An exposed aromatic ring offers a binder a surface to bury, but any charged or polar group covered along with it needs a partner to make up for lost water. This site on a zinc finger protein from Kutzneria poses both problems, mixing tryptophans and other aromatics with arginines and open backbone.

The target sequence, possibly one domain of the protein, is: MNPCGQLPQPHFTWQPAALRRHCYLADHPAWPGTELPALCGVVIVSRRADRDEWWWPTCPHCYDEARRIQLRWAG

The starting minibinder, 93 residues long, is: QKMSKKELIKRLEKLRKKVKKILSKREFVDDKALNEFKKFAKDTIDHLSSKKKKIIEEAIDKLQEAMGNGNSPSQLAITIIAIIDIMIKFLKN

Predicted starting complex, target first:
Amino acid sequence: MNPCGQLPQPHFTWQPAALRRHCYLADHPAWPGTELPALCGVVIVSRRADRDEWWWPTCPHCYDEARRIQLRWAG
Amino acid sequence: QKMSKKELIKRLEKLRKKVKKILSKREFVDDKALNEFKKFAKDTIDHLSSKKKKIIEEAIDKLQEAMGNGNSPSQLAITIIAIIDIMIKFLKN
């Protein structure tokens, strides 16, 4: 069996965009203005979010993919 | 409509137990738990002095900043539990 259990725990950076909170796999935010694909595949732009935006609903596809990555790491 | 201090403490203790279970399973805190946290935090602030209100508001701001700075699911759950503990402490005083 592959000894991948030595890999560090995955980190997720959340970014509100288009009325939902998306995430990408990163231990720090991309530079402001950077365009990159979220885990759901939607292209988002890294930026500082307003206080209210952090309470937007979670993108269900980002959540599902993030959960799958976390569970694979946990074993 | 307005929740008493005693009922709010009970709800916060129940939510804390739920988040601790999520943490032990290395799961993500879901929207339902986050929405409960937001509601209970708002109700808690309404019972507190302006000094204690600011402490809770600043802790919540740091949680939001942590989400944007990259975190593991365990780190976010731990932070939420810590804020709940502060809210319960303030409500009991």
């Amino acid at each position: 069996m592959n000894p991948c259990g030595q890999l560090p725990q995955p980190h997720f950076t959340w970014q509100p965009a288009a009325l939902r909170r998306h995430c990408y796999l990163a231990d720090h935010p991309a530079w402001p203005g950077t365009e990159l694909p979220a885990l759901c595949g939607v292209v988002i732009v890294s930026r500082r979010a307003d206080r209210d935006e952090w309470w937007w609903p979670t993108c269900p596809h980002c959540y599902d993919e993030a959960r799958r990555i976390q569970l694979r790491w946990a074993g | 409509q307005k929740m008493s201090k005693k009922e709010l403490i009970k709800r916060l203790e129940k939510l804390r137990k739920k988040v601790k279970k999520i943490l032990s399973k290395r799961e993500f805190v879901d929207d339902k738990a986050l929405n409960e946290f937001k509601k209970f935090a708002k109700d808690t602030i309404d019972h507190l002095s302006s000094k204690k209100k600011k402490i809770i508001e600043e802790a919540i701001d740091k949680l939001q900043e942590a989400m944007g700075n990259g975190n593991s699911p365990s780190q976010l759950a731990i932070t939420i539990i810590a804020i709940i503990d502060i809210m319960i402490k303030f409500l009991k005083n």

All structures here are modeled, so read every effect on binding as a prediction. Each design modifies the incumbent, the best binder so far.

The first design puts lysine in place of the binder's Met67, which lies against target Trp14 and Trp54 from helix 3 and shares a backbone hydrogen bond with Trp14. Against the incumbent, it is predicted to be far worse. No reliable binding arrangement emerges, probably because burying a charge beside these rings is costly.

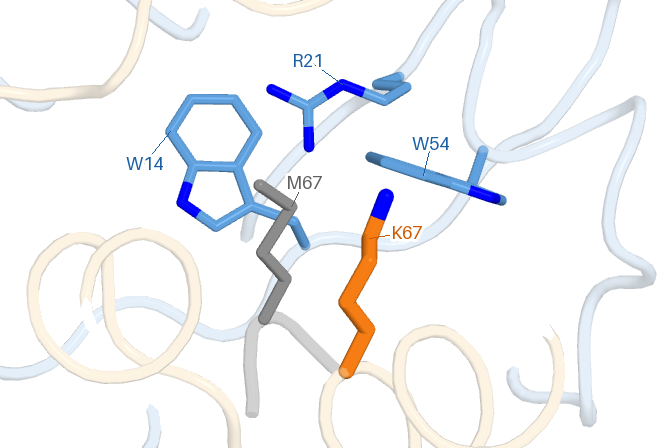
Lysine in place of Met67 near target Trp14 and Trp54, with the old side chain gray, the new one orange and target residues blue. In every panel, a dashed line is a polar contact in that particular model; some don't hold up in repeat predictions, and the text doesn't count them.

Next come arginine in place of Pro73 and leucine in place of Gln75, both in binder helix 4. The proline rests on target Phe12 and Gln70, while the glutamine grazes target His11. The pair is predicted to make binding far weaker. The binder's placement becomes uncertain, and neither replacement can be blamed alone.

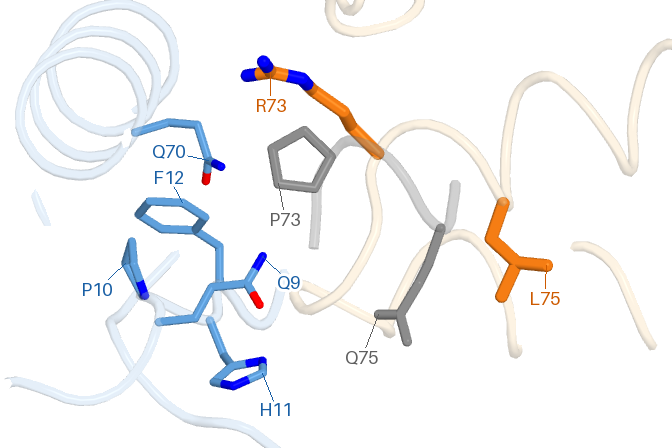
Arginine and leucine in place of Pro73 and Gln75, near target His11, Phe12 and Gln70.

Leucine in place of Asp31, in binder helix 2, replaces a residue that forms a salt bridge with target Arg21 and hydrogen bonds with target Thr58. This variant is expected to bind worse. It has no dependable pose, plausibly because a hydrocarbon cannot satisfy either polar partner.

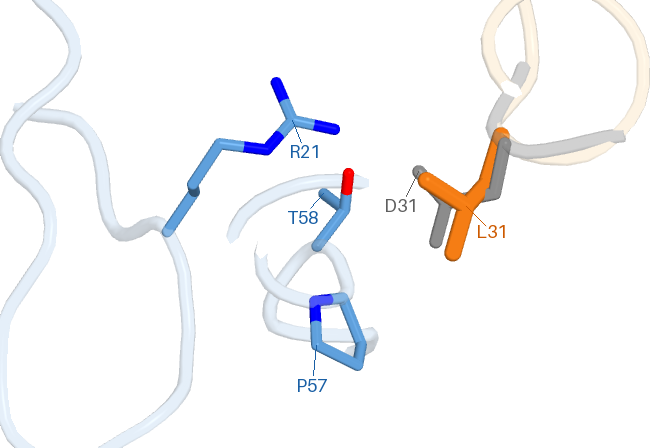
Leucine in place of Asp31, overlaid on the earlier pose beside target Arg21 and Thr58.

Glutamine in place of the binder's Pro73 revisits the contact with target Phe12 and Gln70, now in isolation. The prediction is far worse than for the incumbent. With no convincing complex to inspect, one can only infer that proline's compact ring or backbone restraint matters.

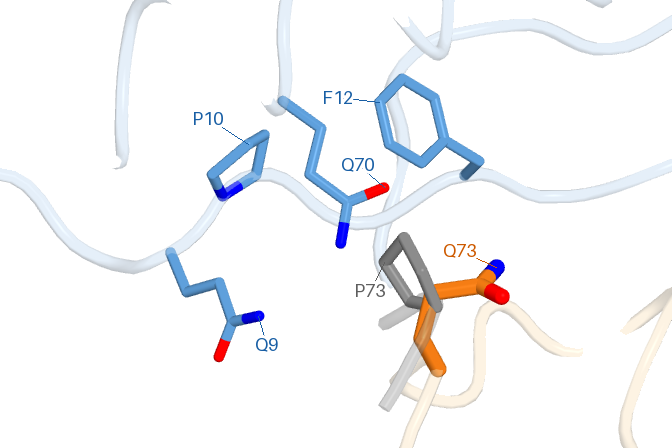
Glutamine in place of Pro73, near target Phe12 and Gln70.

Glycine in place of Leu76 changes a residue in binder helix 4 that has no consistent target contact. Modeled binding becomes far weaker, and the docking is unreliable. Direct contacts do not explain this; glycine may loosen the helix or the binder's core.

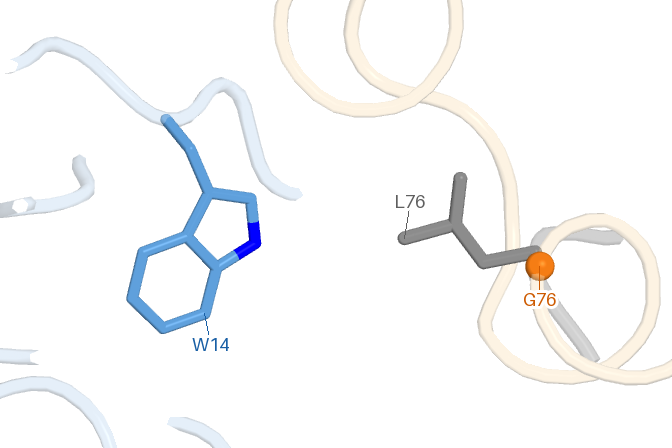
Glycine in place of Leu76, with target Trp14.

Leucine in place of Asn69, in binder helix 3, alters a residue that skims target Thr13, Asp27, His28 and Pro29. The variant is predicted to bind far worse. It cannot be placed with confidence, suggesting that this edge needs a strongly polar side chain.

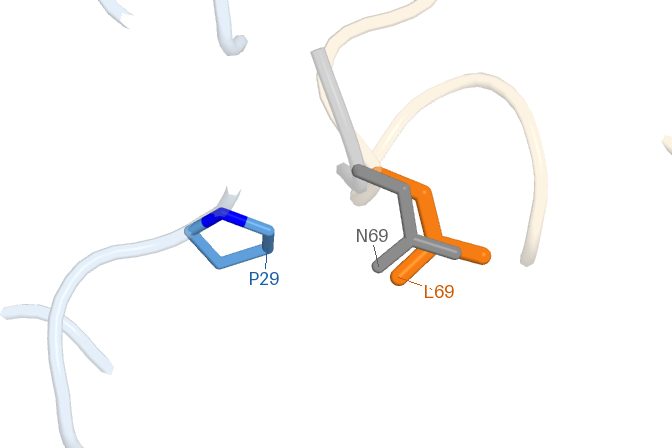
Leucine in place of Asn69, beside target Pro29.

Arginine in place of the binder's neighboring Gly68 adds a side chain where the helix brushes target Thr13, Trp14, Pro29 and Trp54. Compared with the incumbent, the computed result is far worse. No clear binding mode remains, perhaps because so close an approach leaves no room for arginine.

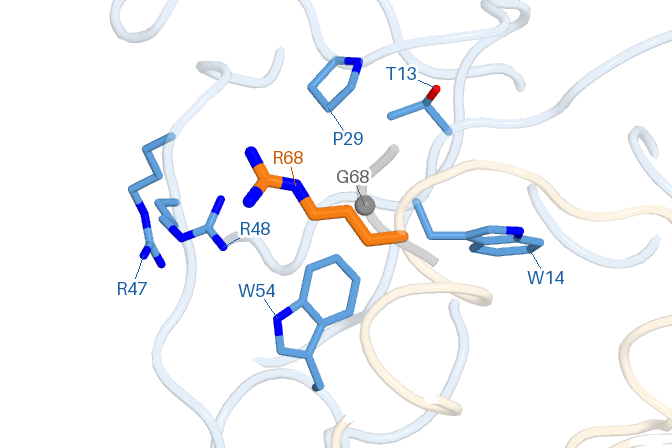
Arginine in place of Gly68, near target Thr13, Trp14, Pro29 and Trp54.

Phenylalanine in place of Gln64, also in binder helix 3, changes a side chain that leans on target Trp54. The replacement is predicted to make binding far stronger, and this design becomes the incumbent. The ring reaches both Trp54 and Trp55 of the target, likely covering them better than a polar amide can. Elsewhere, binder Ile60 gains contact with target Trp55, and binder Pro73 and Ser74 engage target Gln9.

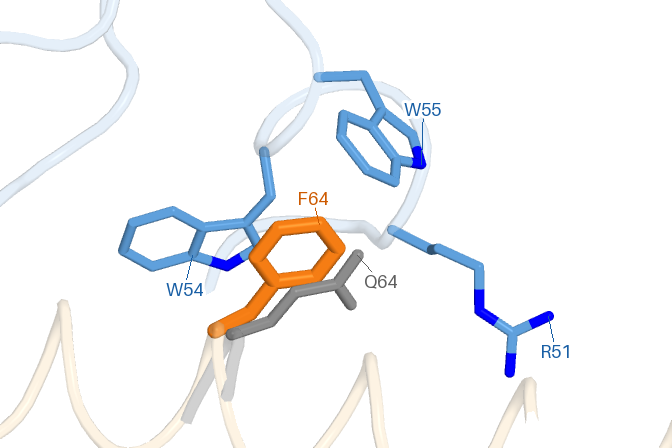
Phenylalanine in place of Gln64, with target Arg51, Trp54 and Trp55.

Lysine in place of Arg26 keeps the charge on a binder loop residue that hydrogen bonds to the backbone of target Leu7 and, through its own backbone, to target Gln9 and Gln70. This variant is expected to bind worse. Lysine retains only the Gln70 bond and lies against target Trp73. Binder Gly70 gains a hydrogen bond, but binder Asn71 and Ser74 lose backbone bonds. Arginine's broad, branched tip may hold the target's loop more effectively.

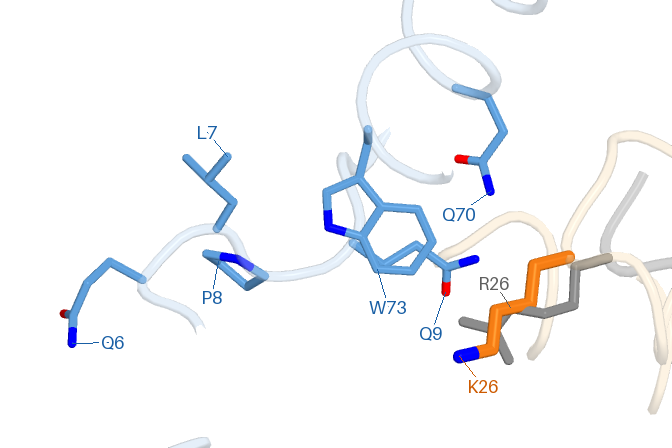
Lysine in place of Arg26, with target Leu7, Gln9, Gln70 and Trp73.

The next design has asparagine in place of Ser74 and phenylalanine in place of Leu76, in binder helix 4. The serine hydrogen bonds to target Gln9, and the leucine now just reaches target Trp14. Against the incumbent, the prediction is worse. Asparagine keeps the Gln9 bonds, while phenylalanine makes no lasting target contact. These small shifts neither explain the decline nor identify its source.

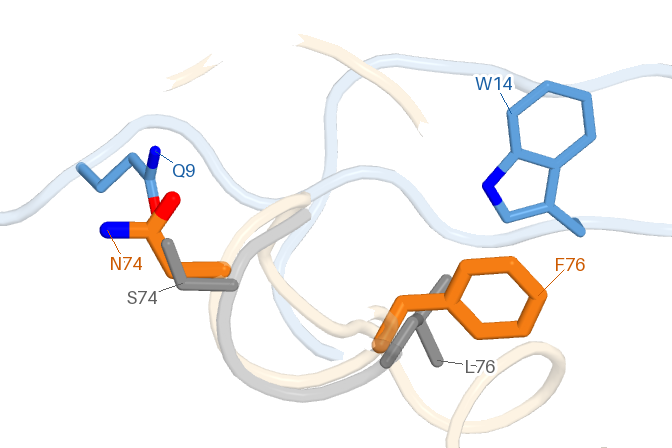
Asparagine and phenylalanine in place of Ser74 and Leu76, with target Gln9 and Trp14.

Tryptophan in place of Phe37, in binder helix 2, comes with tyrosine in place of the binder's Phe64. Both old rings touch target Trp55, and Phe64 also meets target Trp54. Together the replacements make predicted binding far weaker. Tryptophan finds no steady partner and tyrosine keeps only Trp54, so uncovering Trp55 is a likely cause, though their shares cannot be separated.

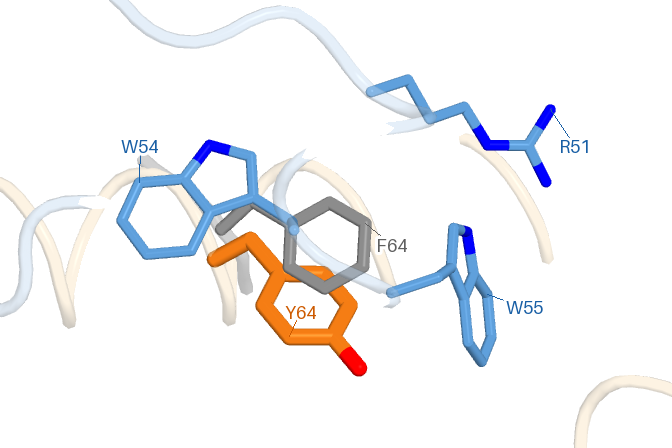
Tyrosine in place of Phe64, with target Trp54 and Trp55.

Leucine in place of Lys38, in binder helix 2, changes another neighbor of target Trp55. The variant is computed to bind worse. Leucine still meets that ring, and binder Asp31 adds contact with target Tyr63, so the contacts offer no clear explanation. The position may prefer some polarity.

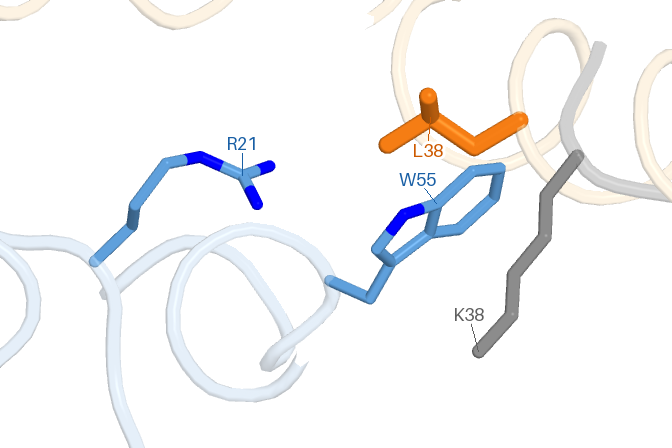
Leucine in place of Lys38, with target Arg21 and Trp55.

Glutamate in place of the binder's Asn69 brings a charge to the edge that skims target Thr13, Asp27, His28 and Pro29. The prediction is about level with the incumbent, which stays. The same glancing contacts persist, consistent with a need for polarity more than for a particular bond.

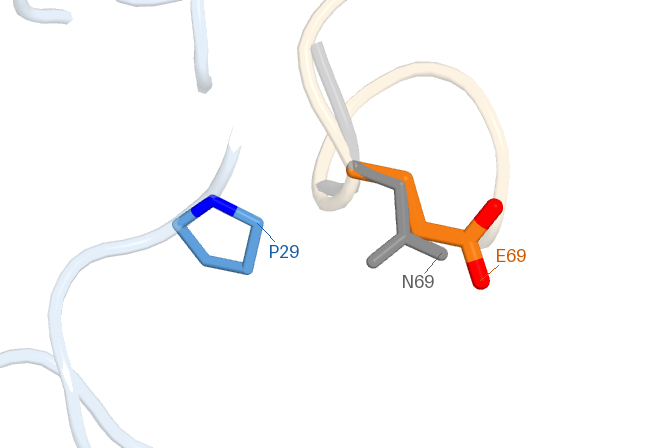
Glutamate in place of Asn69, beside target Pro29.

Leucine in place of Phe37 and histidine in place of Lys38 change adjacent binder residues that both rest on target Trp55. The pair is predicted to strengthen binding, and both replacements join Phe64 in the new incumbent. Each still touches Trp55. They may fit around its ring more comfortably, but neither can take the credit alone.

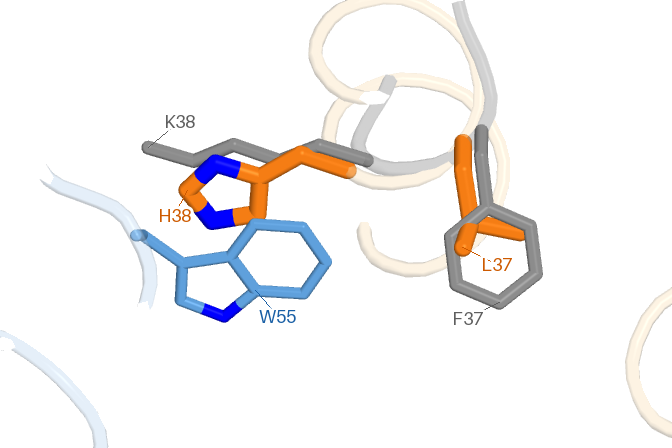
Leucine and histidine in place of Phe37 and Lys38, beside target Trp55.

Tyrosine in place of the binder's Asn69 enlarges a residue that now sits against target Pro29. This variant is expected to bind far worse. Tyrosine keeps that contact, while binder Arg26 loses target Leu7 and Gln9, which need not be the cause. As with leucine here, a bulky, more hydrophobic group seems unsuitable.

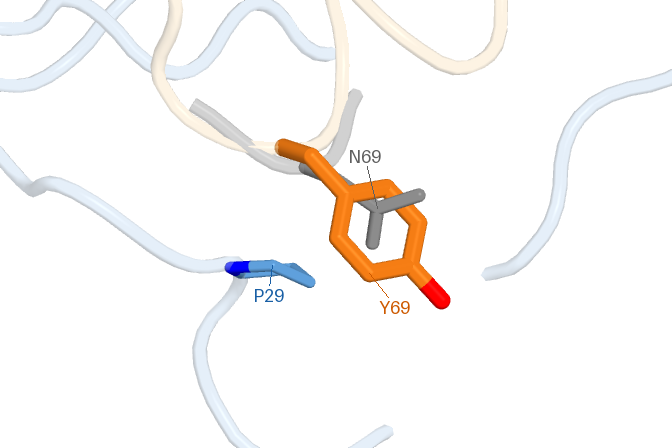
Tyrosine in place of Asn69, beside target Pro29.

Tyrosine in place of the binder's Asp31 exchanges the partner of target Arg21 and Thr58 for an aromatic ring. Relative to the incumbent, the modeled outcome is worse. The ring lies against target Thr58 and Tyr63, but the salt bridge and hydrogen bonds disappear, and binder Arg26 again releases target Leu7 and Gln9. Packing apparently cannot repay the loss of the carboxylate.

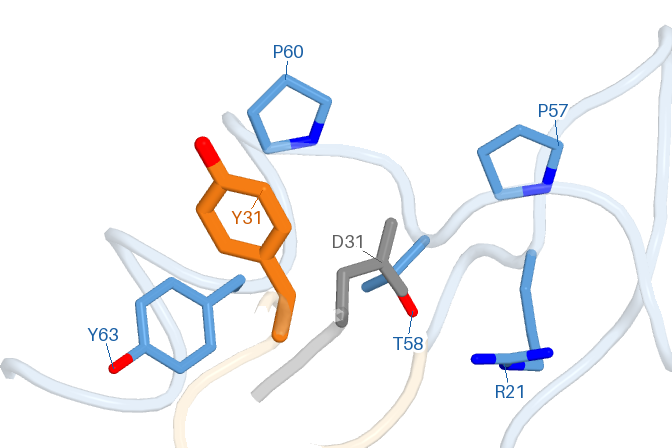
Tyrosine in place of Asp31, with target Arg21, Thr58 and Tyr63.

Isoleucine in place of Phe28 shrinks a binder loop residue nestled among target Phe12, Tyr63, Ala66, Arg67 and Gln70. It makes predicted binding stronger and is carried forward. Isoleucine gives up Phe12 and Arg67 but keeps the others, and its backbone gains a hydrogen bond to Tyr63. Binder Arg26 trades target Leu7 and Gln9 for target Ala74, so those earlier contacts appear dispensable. The smaller, branched side chain may let the loop settle better against the target's helix.

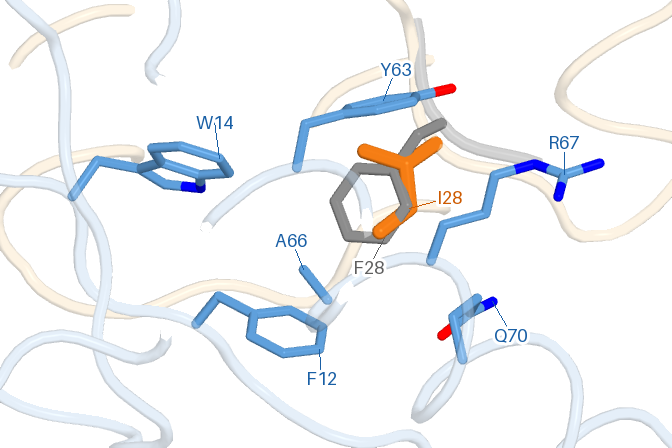
Isoleucine in place of Phe28, with target Phe12, Tyr63, Ala66, Arg67 and Gln70.

This design is the best overall. It carries Ile28, Leu37, His38 and Phe64, has a confidently modeled interface, and is predicted to bind far better than the starting binder.

Its sequence is: QKMSKKELIKRLEKLRKKVKKILSKREIVDDKALNELHKFAKDTIDHLSSKKKKIIEEAIDKLFEAMGNGNSPSQLAITIIAIIDIMIKFLKN

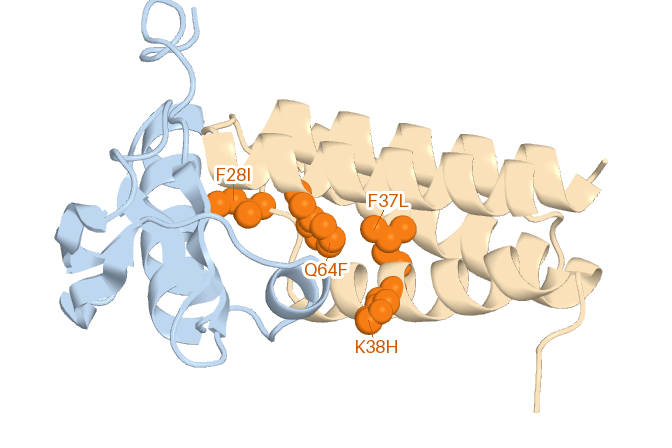
The final complex, with the target pale blue, the binder pale orange and side chains that differ from the start as orange spheres.

The predictions favor, above all, close cover for the target's tryptophans. Binder Met67 lies on target Trp14 and Trp54, Phe64 spans target Trp54 and Trp55, and binder Leu37, His38 and Ile60 gather around that last ring. They also favor compact binder side chains elsewhere: Ile28 against target Tyr63, Ala66 and Gln70, and Pro73 against target Phe12 and Gln70.

Among polar binder residues, the predictions prefer aspartate at 31, facing target Arg21 and Thr58, and arginine over lysine at 26. Salt bridges from binder Glu27 and Asp61 to target Arg67 and Arg51, respectively, persist but are untested. The models favor keeping binder Gly68 and Leu76 despite their scant contacts. They argue against a positive charge at binder position 67, hydrophobic or aromatic groups at 31 and 69, and replacements that uncover target Trp55.